Scientist: The target is the hydrogenase maturation factor HypA from Hydrogenibacillus schlegelii: MSHEVALMGDMLNLVAEDMQKRGLSKVKKLKLRVGTFSHSVPDALEMAFEIHKAMKAPILTEESTLEIEVEEARARCVICGHEYVPDHRVALCPNCGVPGGKLIAGDAIRILSYEGV

The starting nanobody, numbered sequentially, is: QVQLVESGGGSVQAGGSLRLSCAASGNISNVVVMGWFRQAPGKEREGVAALLTDGGFTYYADSVKGRFTVSLDNAKNTVYLQMNSLKPEDTALYYCAAFAPVPRRGGGKPKLDVYWGQGTQVTVSA

Backbone model:
Amino acid sequence: MSHEVALMGDMLNLVAEDMQKRGLSKVKKLKLRVGTFSHSVPDALEMAFEIHKAMKAPILTEESTLEIEVEEARARCVICGHEYVPDHRVALCPNCGVPGGKLIAGDAIRILSYEGV
Amino acid sequence: QVQLVESGGGSVQAGGSLRLSCAASGNISNVVVMGWFRQAPGKEREGVAALLTDGGFTYYADSVKGRFTVSLDNAKNTVYLQMNSLKPEDTALYYCAAFAPVPRRGGGKPKLDVYWGQGTQVTVSA
Repeated sequence: MSHEVALMGDMLNLVAEDMQKRGLSKVKKLKLRVGTFSHSVPDALEMAFEIHKAMKAPILTEESTLEIEVEEARARCVICGHEYVPDHRVALCPNCGVPGGKLIAGDAIRILSYEGV
Repeated sequence: QVQLVESGGGSVQAGGSLRLSCAASGNISNVVVMGWFRQAPGKEREGVAALLTDGGFTYYADSVKGRFTVSLDNAKNTVYLQMNSLKPEDTALYYCAAFAPVPRRGGGKPKLDVYWGQGTQVTVSA
């Protein structure tokens, strides 16, 4: 809970900085891409957004909405180079069995866009 | 289902201090945010300070940073607002608020209920 609230706060600050440059003051819609290996889940981010609305975050209104697009994680084996969808429980390369492949997608949360007024 | 009782308001000269208390009771296990809001005459209610009940995040309005401190005593289910270096512009009716998730069926977006205290007046004279 507190991790997602802090992360949402950081993202809202970034949006606020961009909005200031564009002369916008309020967010109508915020779009995020959430990786399956990002250490956050969509429901927790939705609740964090509602908490920031409740605490009267400057760029949010009661009408502000959050939209989440999920991104599947991908890894690349550090030995054989095979790319695969990693398992949260077992991080072994399916081609050679080496653990600990390098994540190449789906490990982050990114702001895709926002709609402001 | 959540009751909030504020105390500690009063009158003080500028530069003085007050400590507000808000005792929570009822079905409080689901409360995720507690904090303080205020409303001056002719103005909209604004957030002053808030915290997550599981720790790790606090919010302060820019106008009170460095002067006010919000804290929670879990044993007493009481949130406090320590107000130092008070200014006339801090004069307002101060409300305690508690936010809890609304139970929902799967697939819907999360929603929060809010519970308010009755308010306690803080008056700061020049």

Colleague: All structures and binding effects here are computational predictions, with no experimental measurements behind them.

Scientist: What do the binder mutations Pro101Phe and Pro110Ile do in round one?

Colleague: They are predicted to weaken binding. In the binder's CDR3 loop, Pro101 rests against target Met47, and Pro110 against Glu46 and Met47. The variant cannot be placed reliably, perhaps because replacing both rigid prolines with larger residues disturbs the loop. The starting design remains the incumbent, our best so far.

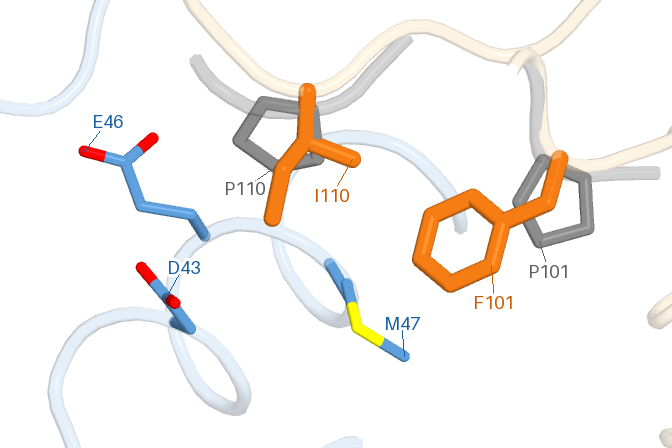
Pro101Phe and Pro110Ile near Asp43, Glu46 and Met47, with old side chains gray, new ones orange and target residues blue. Dashes in these pictures mark polar contacts in a single prediction; the text goes by what most predictions agree on, which may be fewer bonds.

Scientist: What about Asp54Asn, Gly55Thr and Lys109His?

Colleague: That variant is a poorer predicted binder, again with an uncertain pose. Binder positions 54 and 55, in CDR2, only graze the target's N-terminus, but CDR3's Lys109 forms a salt bridge with target Glu46 and a hydrogen bond to Leu66's backbone. Histidine, shorter and mostly uncharged, may replace it badly, though any of the three could be responsible.

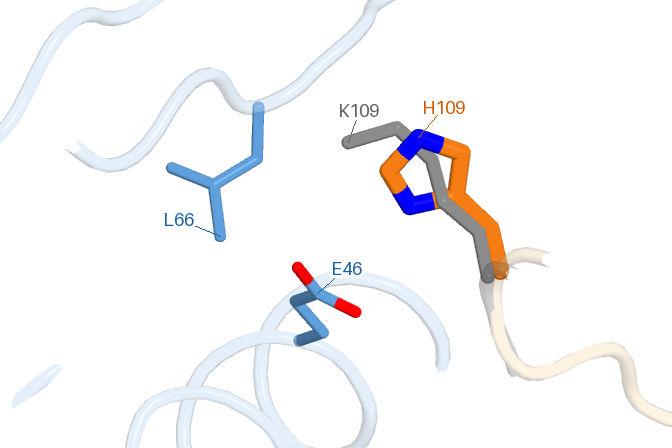
Lys109His beside target Glu46 and Leu66.

Scientist: And Ala50Thr, in CDR2?

Colleague: It is predicted to be beneficial. Alanine simply lies against target Met55, whereas threonine also hydrogen-bonds to its backbone, which plausibly helps in this pose. Nearby contacts rearrange, and binder Tyr59 gains a hydrogen bond to target His52. This becomes the incumbent.

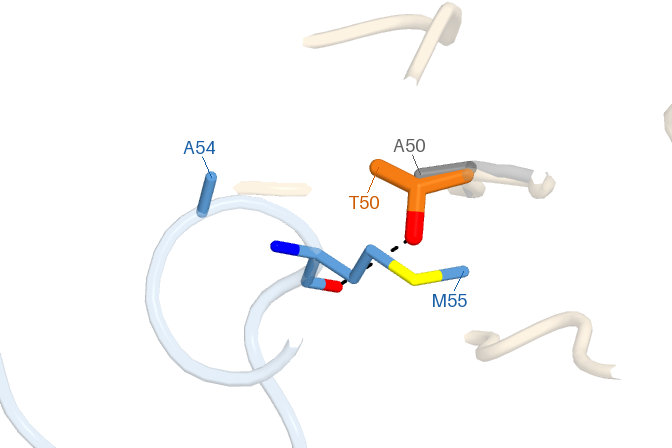
Ala50Thr by target Ala54 and Met55, with the old binder overlaid on the new pose.

Scientist: Next come Val33Ala, Asp54Gly and Tyr59Asn.

Colleague: They are predicted to be severely damaging. Binder Val33, in CDR1, touches target Met55, but alanine makes no lasting contact, nor does glycine at 54. Tyr59 covers target His52, Met55, Ala57 and Pro58, whereas asparagine only brushes Met55. Binder Thr50's hydrogen bond goes too. Smaller side chains probably leave this patch poorly filled.

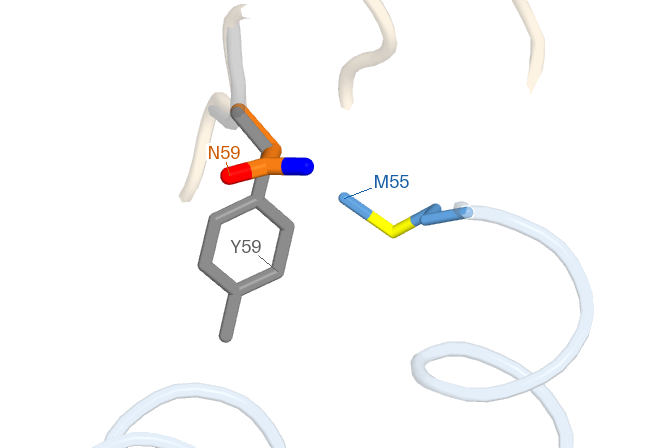
Tyr59Asn by target Met55, with the old binder overlaid on the new pose.

Scientist: How do Phe99Tyr and Pro110Met fare, both in CDR3?

Colleague: Together they are predicted to be neutral. Tyrosine meets target Ala54 as phenylalanine does, and methionine keeps proline's contacts with target Glu46 and Met47. Proline therefore seems dispensable at 110, but the incumbent stays.

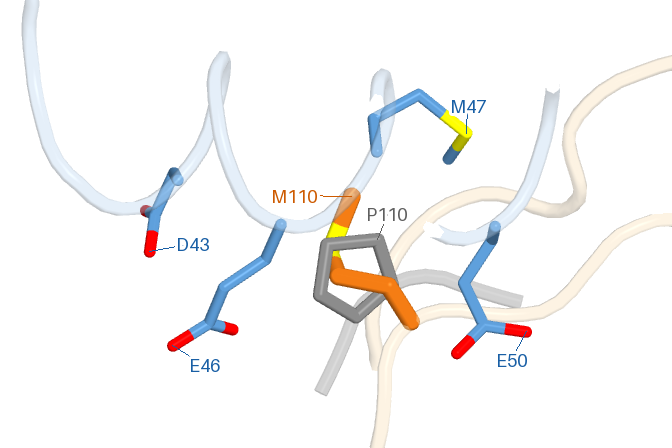
Pro110Met among target Asp43, Glu46, Met47 and Glu50.

Scientist: What happens with Phe57Met, Tyr59Val and Pro110Trp?

Colleague: The design becomes much less likely to bind, by the model. CDR2's Phe57 spans target Ala6, Gly9 and His52, while methionine retains only His52. Valine at 59 keeps only target Met55. Tryptophan adds packing and a backbone hydrogen bond at target Asp43, but that may not repay the loss of two aromatic rings.

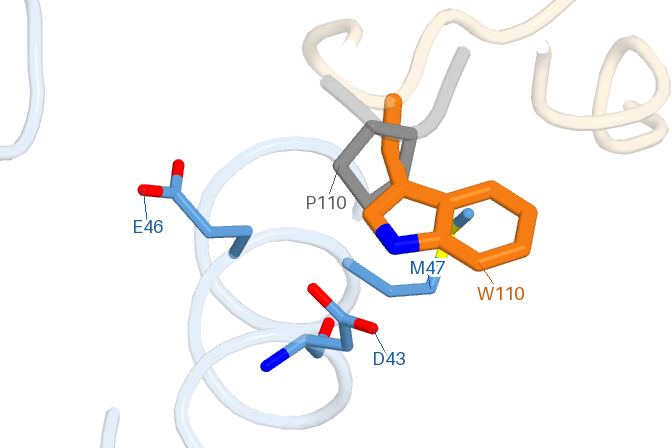
Pro110Trp near target Asp43, Glu46 and Met47.

Scientist: And Val32Ile, Asp54Asn and Phe57Trp?

Colleague: These are predicted to be tolerated, with no real gain, so the incumbent holds. CDR1's position 32 still touches target Ile51, and 54 still skims target Ser2. Tryptophan preserves phenylalanine's contacts and adds target Met55, suggesting that either ring fits this pose.

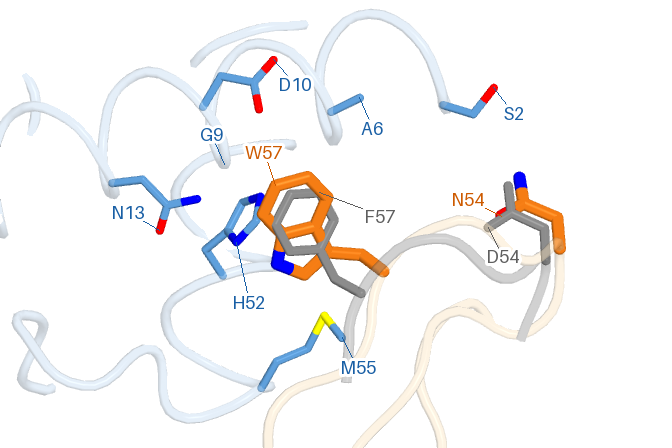
Phe57Trp and Asp54Asn around target Ser2, Ala6, Gly9, His52 and Met55.

Scientist: What does Tyr59Ser do alone?

Colleague: It is predicted to weaken binding. Serine keeps the contact with target Met55 but loses His52, including the hydrogen bond, along with Ala57 and Pro58. Binder Thr50's hydrogen bond also disappears. Binder Val33 and Leu52 pick up target Ile51, apparently too little compensation in this background.

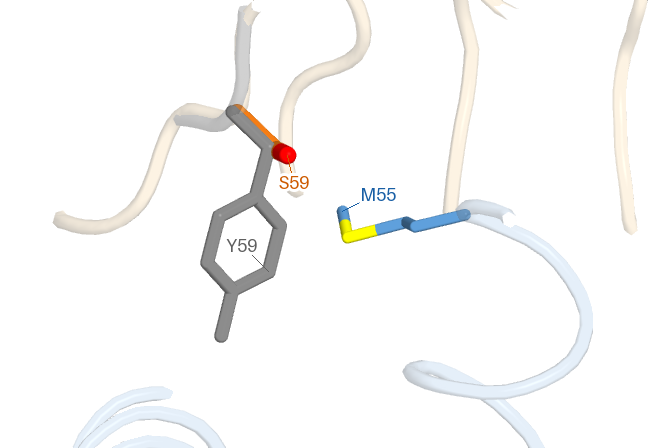
Tyr59Ser by target Met55, with the old binder overlaid on the new pose.

Scientist: How about Tyr59His with Pro110Ile?

Colleague: That is a far poorer predicted binder. Despite its ring, histidine hardly reaches target Met55 and loses tyrosine's other partners, while binder Phe57 leaves target Ala6 and Gly9. Isoleucine keeps proline's contacts and adds target Asp43, so CDR2 is the likelier source of trouble.

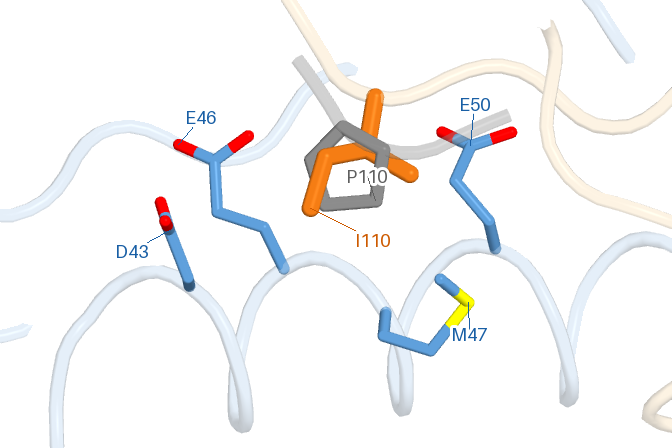
Pro110Ile among target Asp43, Glu46, Met47 and Glu50.

Scientist: And Val33Asn with Tyr59Thr?

Colleague: The pair is predicted to be strongly deleterious. Both original residues lie against target Met55, and the variant has no dependable pose. Polar asparagine may suit that greasy side chain poorly, and threonine lacks tyrosine's reach, but their effects cannot be separated.

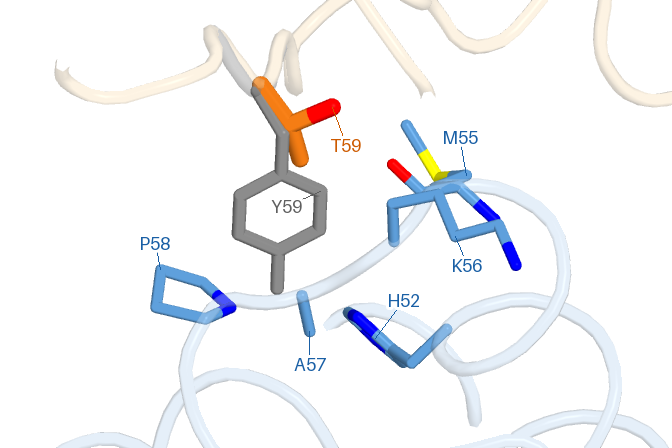
Tyr59Thr, overlaid on the earlier design's pose, near target His52, Met55, Lys56, Ala57 and Pro58.

Scientist: What follows from Val33Leu, Tyr59Ser and Asp113Tyr?

Colleague: They are predicted to strengthen binding, giving a new incumbent. Leucine reaches both target Ile51 and Met55, where valine meets only Met55. Serine gives up nearly all of tyrosine's contacts, and binder Thr50 loses its hydrogen bond, while binder Leu52 gains target Ser2 and Ile51. CDR3's position 113 makes no stable contact before or after.

Since Tyr59Ser alone is unfavorable, the gain presumably depends on one or both companions. Leucine's fuller hydrophobic packing is plausible, but an indirect effect of Tyr113 remains possible.

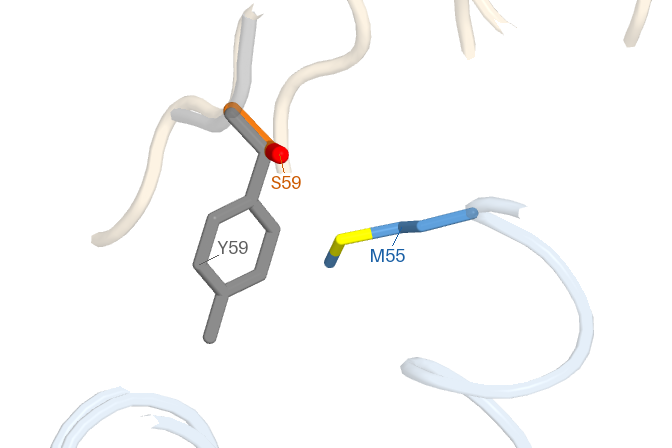
Tyr59Ser by target Met55, with the old binder overlaid on the new pose.

Scientist: From there, what do Leu33Gly and Asp54Asn do?

Colleague: They are predicted to weaken binding sharply. Glycine loses target Ile51 and scarcely meets Met55, and the pose shifts, even restoring binder Thr50's hydrogen bond. Asn54 remains peripheral, near target Ser2 and Ala6, and appeared in a tolerated combination earlier, so the missing leucine is the likelier cause.

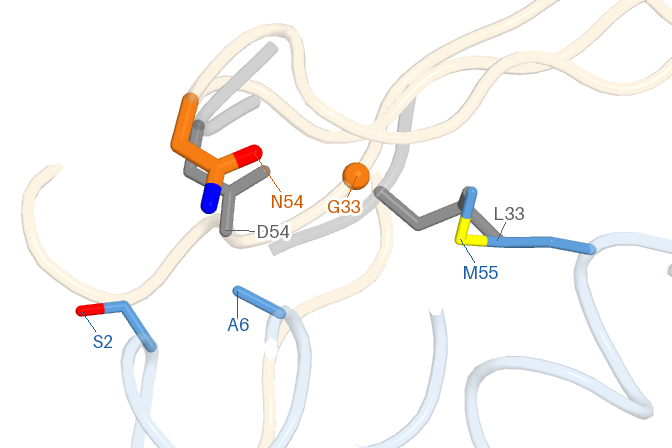
Leu33Gly and Asp54Asn near target Ser2, Ala6 and Met55, with the old binder overlaid on the new pose.

Scientist: And Leu52Tyr, in CDR2?

Colleague: By the model, that variant is far less likely to bind. Leucine nestles among target Ser2, Val5 and Ile51, while tyrosine yields no trustworthy pose. Its larger, polar-tipped ring probably cannot fit this mostly hydrophobic spot.

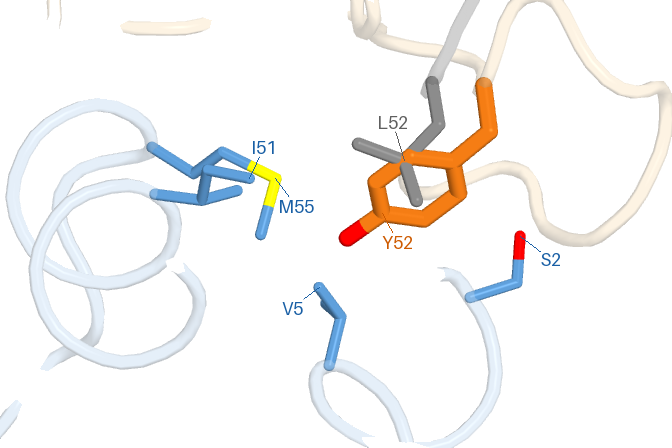
Leu52Tyr among target Ser2, Val5, Ile51 and Met55.

Scientist: What about Thr50Leu with Phe57Trp?

Colleague: The combination is predicted to be deleterious. Leucine meets target Met55 more fully than threonine now does, but tryptophan drops target His52 while keeping Val5, Ala6 and Met55. The binder's framework Phe37 also loses target Lys56. Two enlarged side chains may crowd the area around Met55.

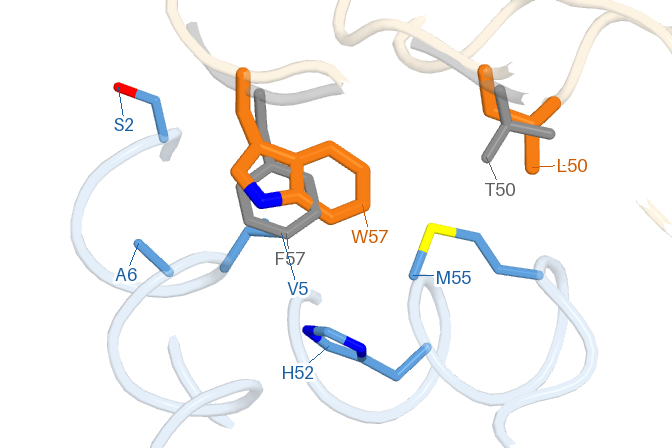
Thr50Leu and Phe57Trp near target Val5, Ala6, His52 and Met55.

Scientist: And Thr50Ala with Val114Asp?

Colleague: This is a better predicted binder and becomes the incumbent. Threonine, without its hydrogen bond, only grazes target Met55, whereas alanine sits against it. Binder Phe37 gains Met55 too, although Phe57 loses target His52. Alanine may suit this arrangement better, but Asp114 could also contribute. That CDR3 position has no persistent target contact either way, so contacts cannot explain any effect it has.

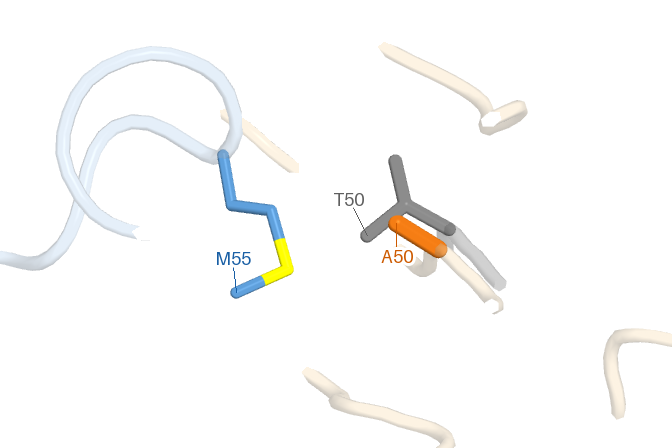
Thr50Ala beside target Met55.

Scientist: Which design is best overall?

Colleague: That one, carrying Val33Leu, Tyr59Ser, Asp113Tyr and Val114Asp, with position 50 back to alanine. It is a far better predicted binder than the start, with a confidently modelled interface: QVQLVESGGGSVQAGGSLRLSCAASGNISNVVLMGWFRQAPGKEREGVAALLTDGGFTSYADSVKGRFTVSLDNAKNTVYLQMNSLKPEDTALYYCAAFAPVPRRGGGKPKLYDYWGQGTQVTVSA

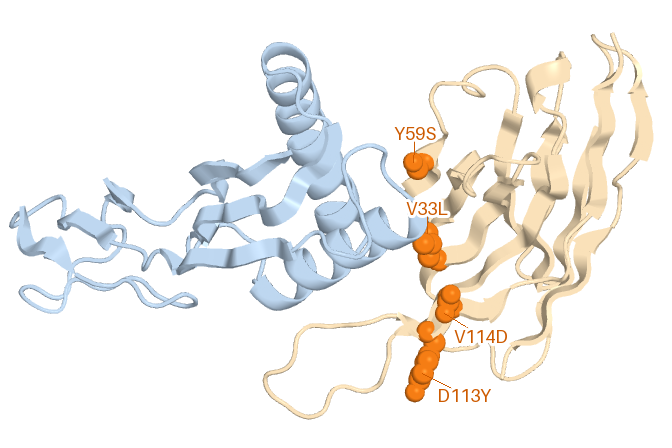
The final complex, with the target pale blue, the binder pale orange and side chains differing from the start as orange spheres.

Scientist: So what does this target want?

Colleague: The predictions favor hydrophobic packing around the target's helical Ile51 and Met55, Val5 and Ala6. The binder supplies it with leucines at 33 and 52, Phe37, and an aromatic ring at 57. Position 50 favors something small, with threonine helpful when it can hydrogen-bond. Replacing Tyr59 pays only alongside Leu33 and Tyr113.

In CDR3, the favored design places Phe99 on target Ala54, and Pro101, Pro110 and Leu112 around target Met47. Positively charged Arg104 and Lys109 pair with target Asp43 and Glu46. The predictions argue against tyrosine at 52 and, less certainly because those mutations come in groups, against tiny or polar residues at 33, enlarging 50 and 57 together, replacing both prolines, or losing Lys109.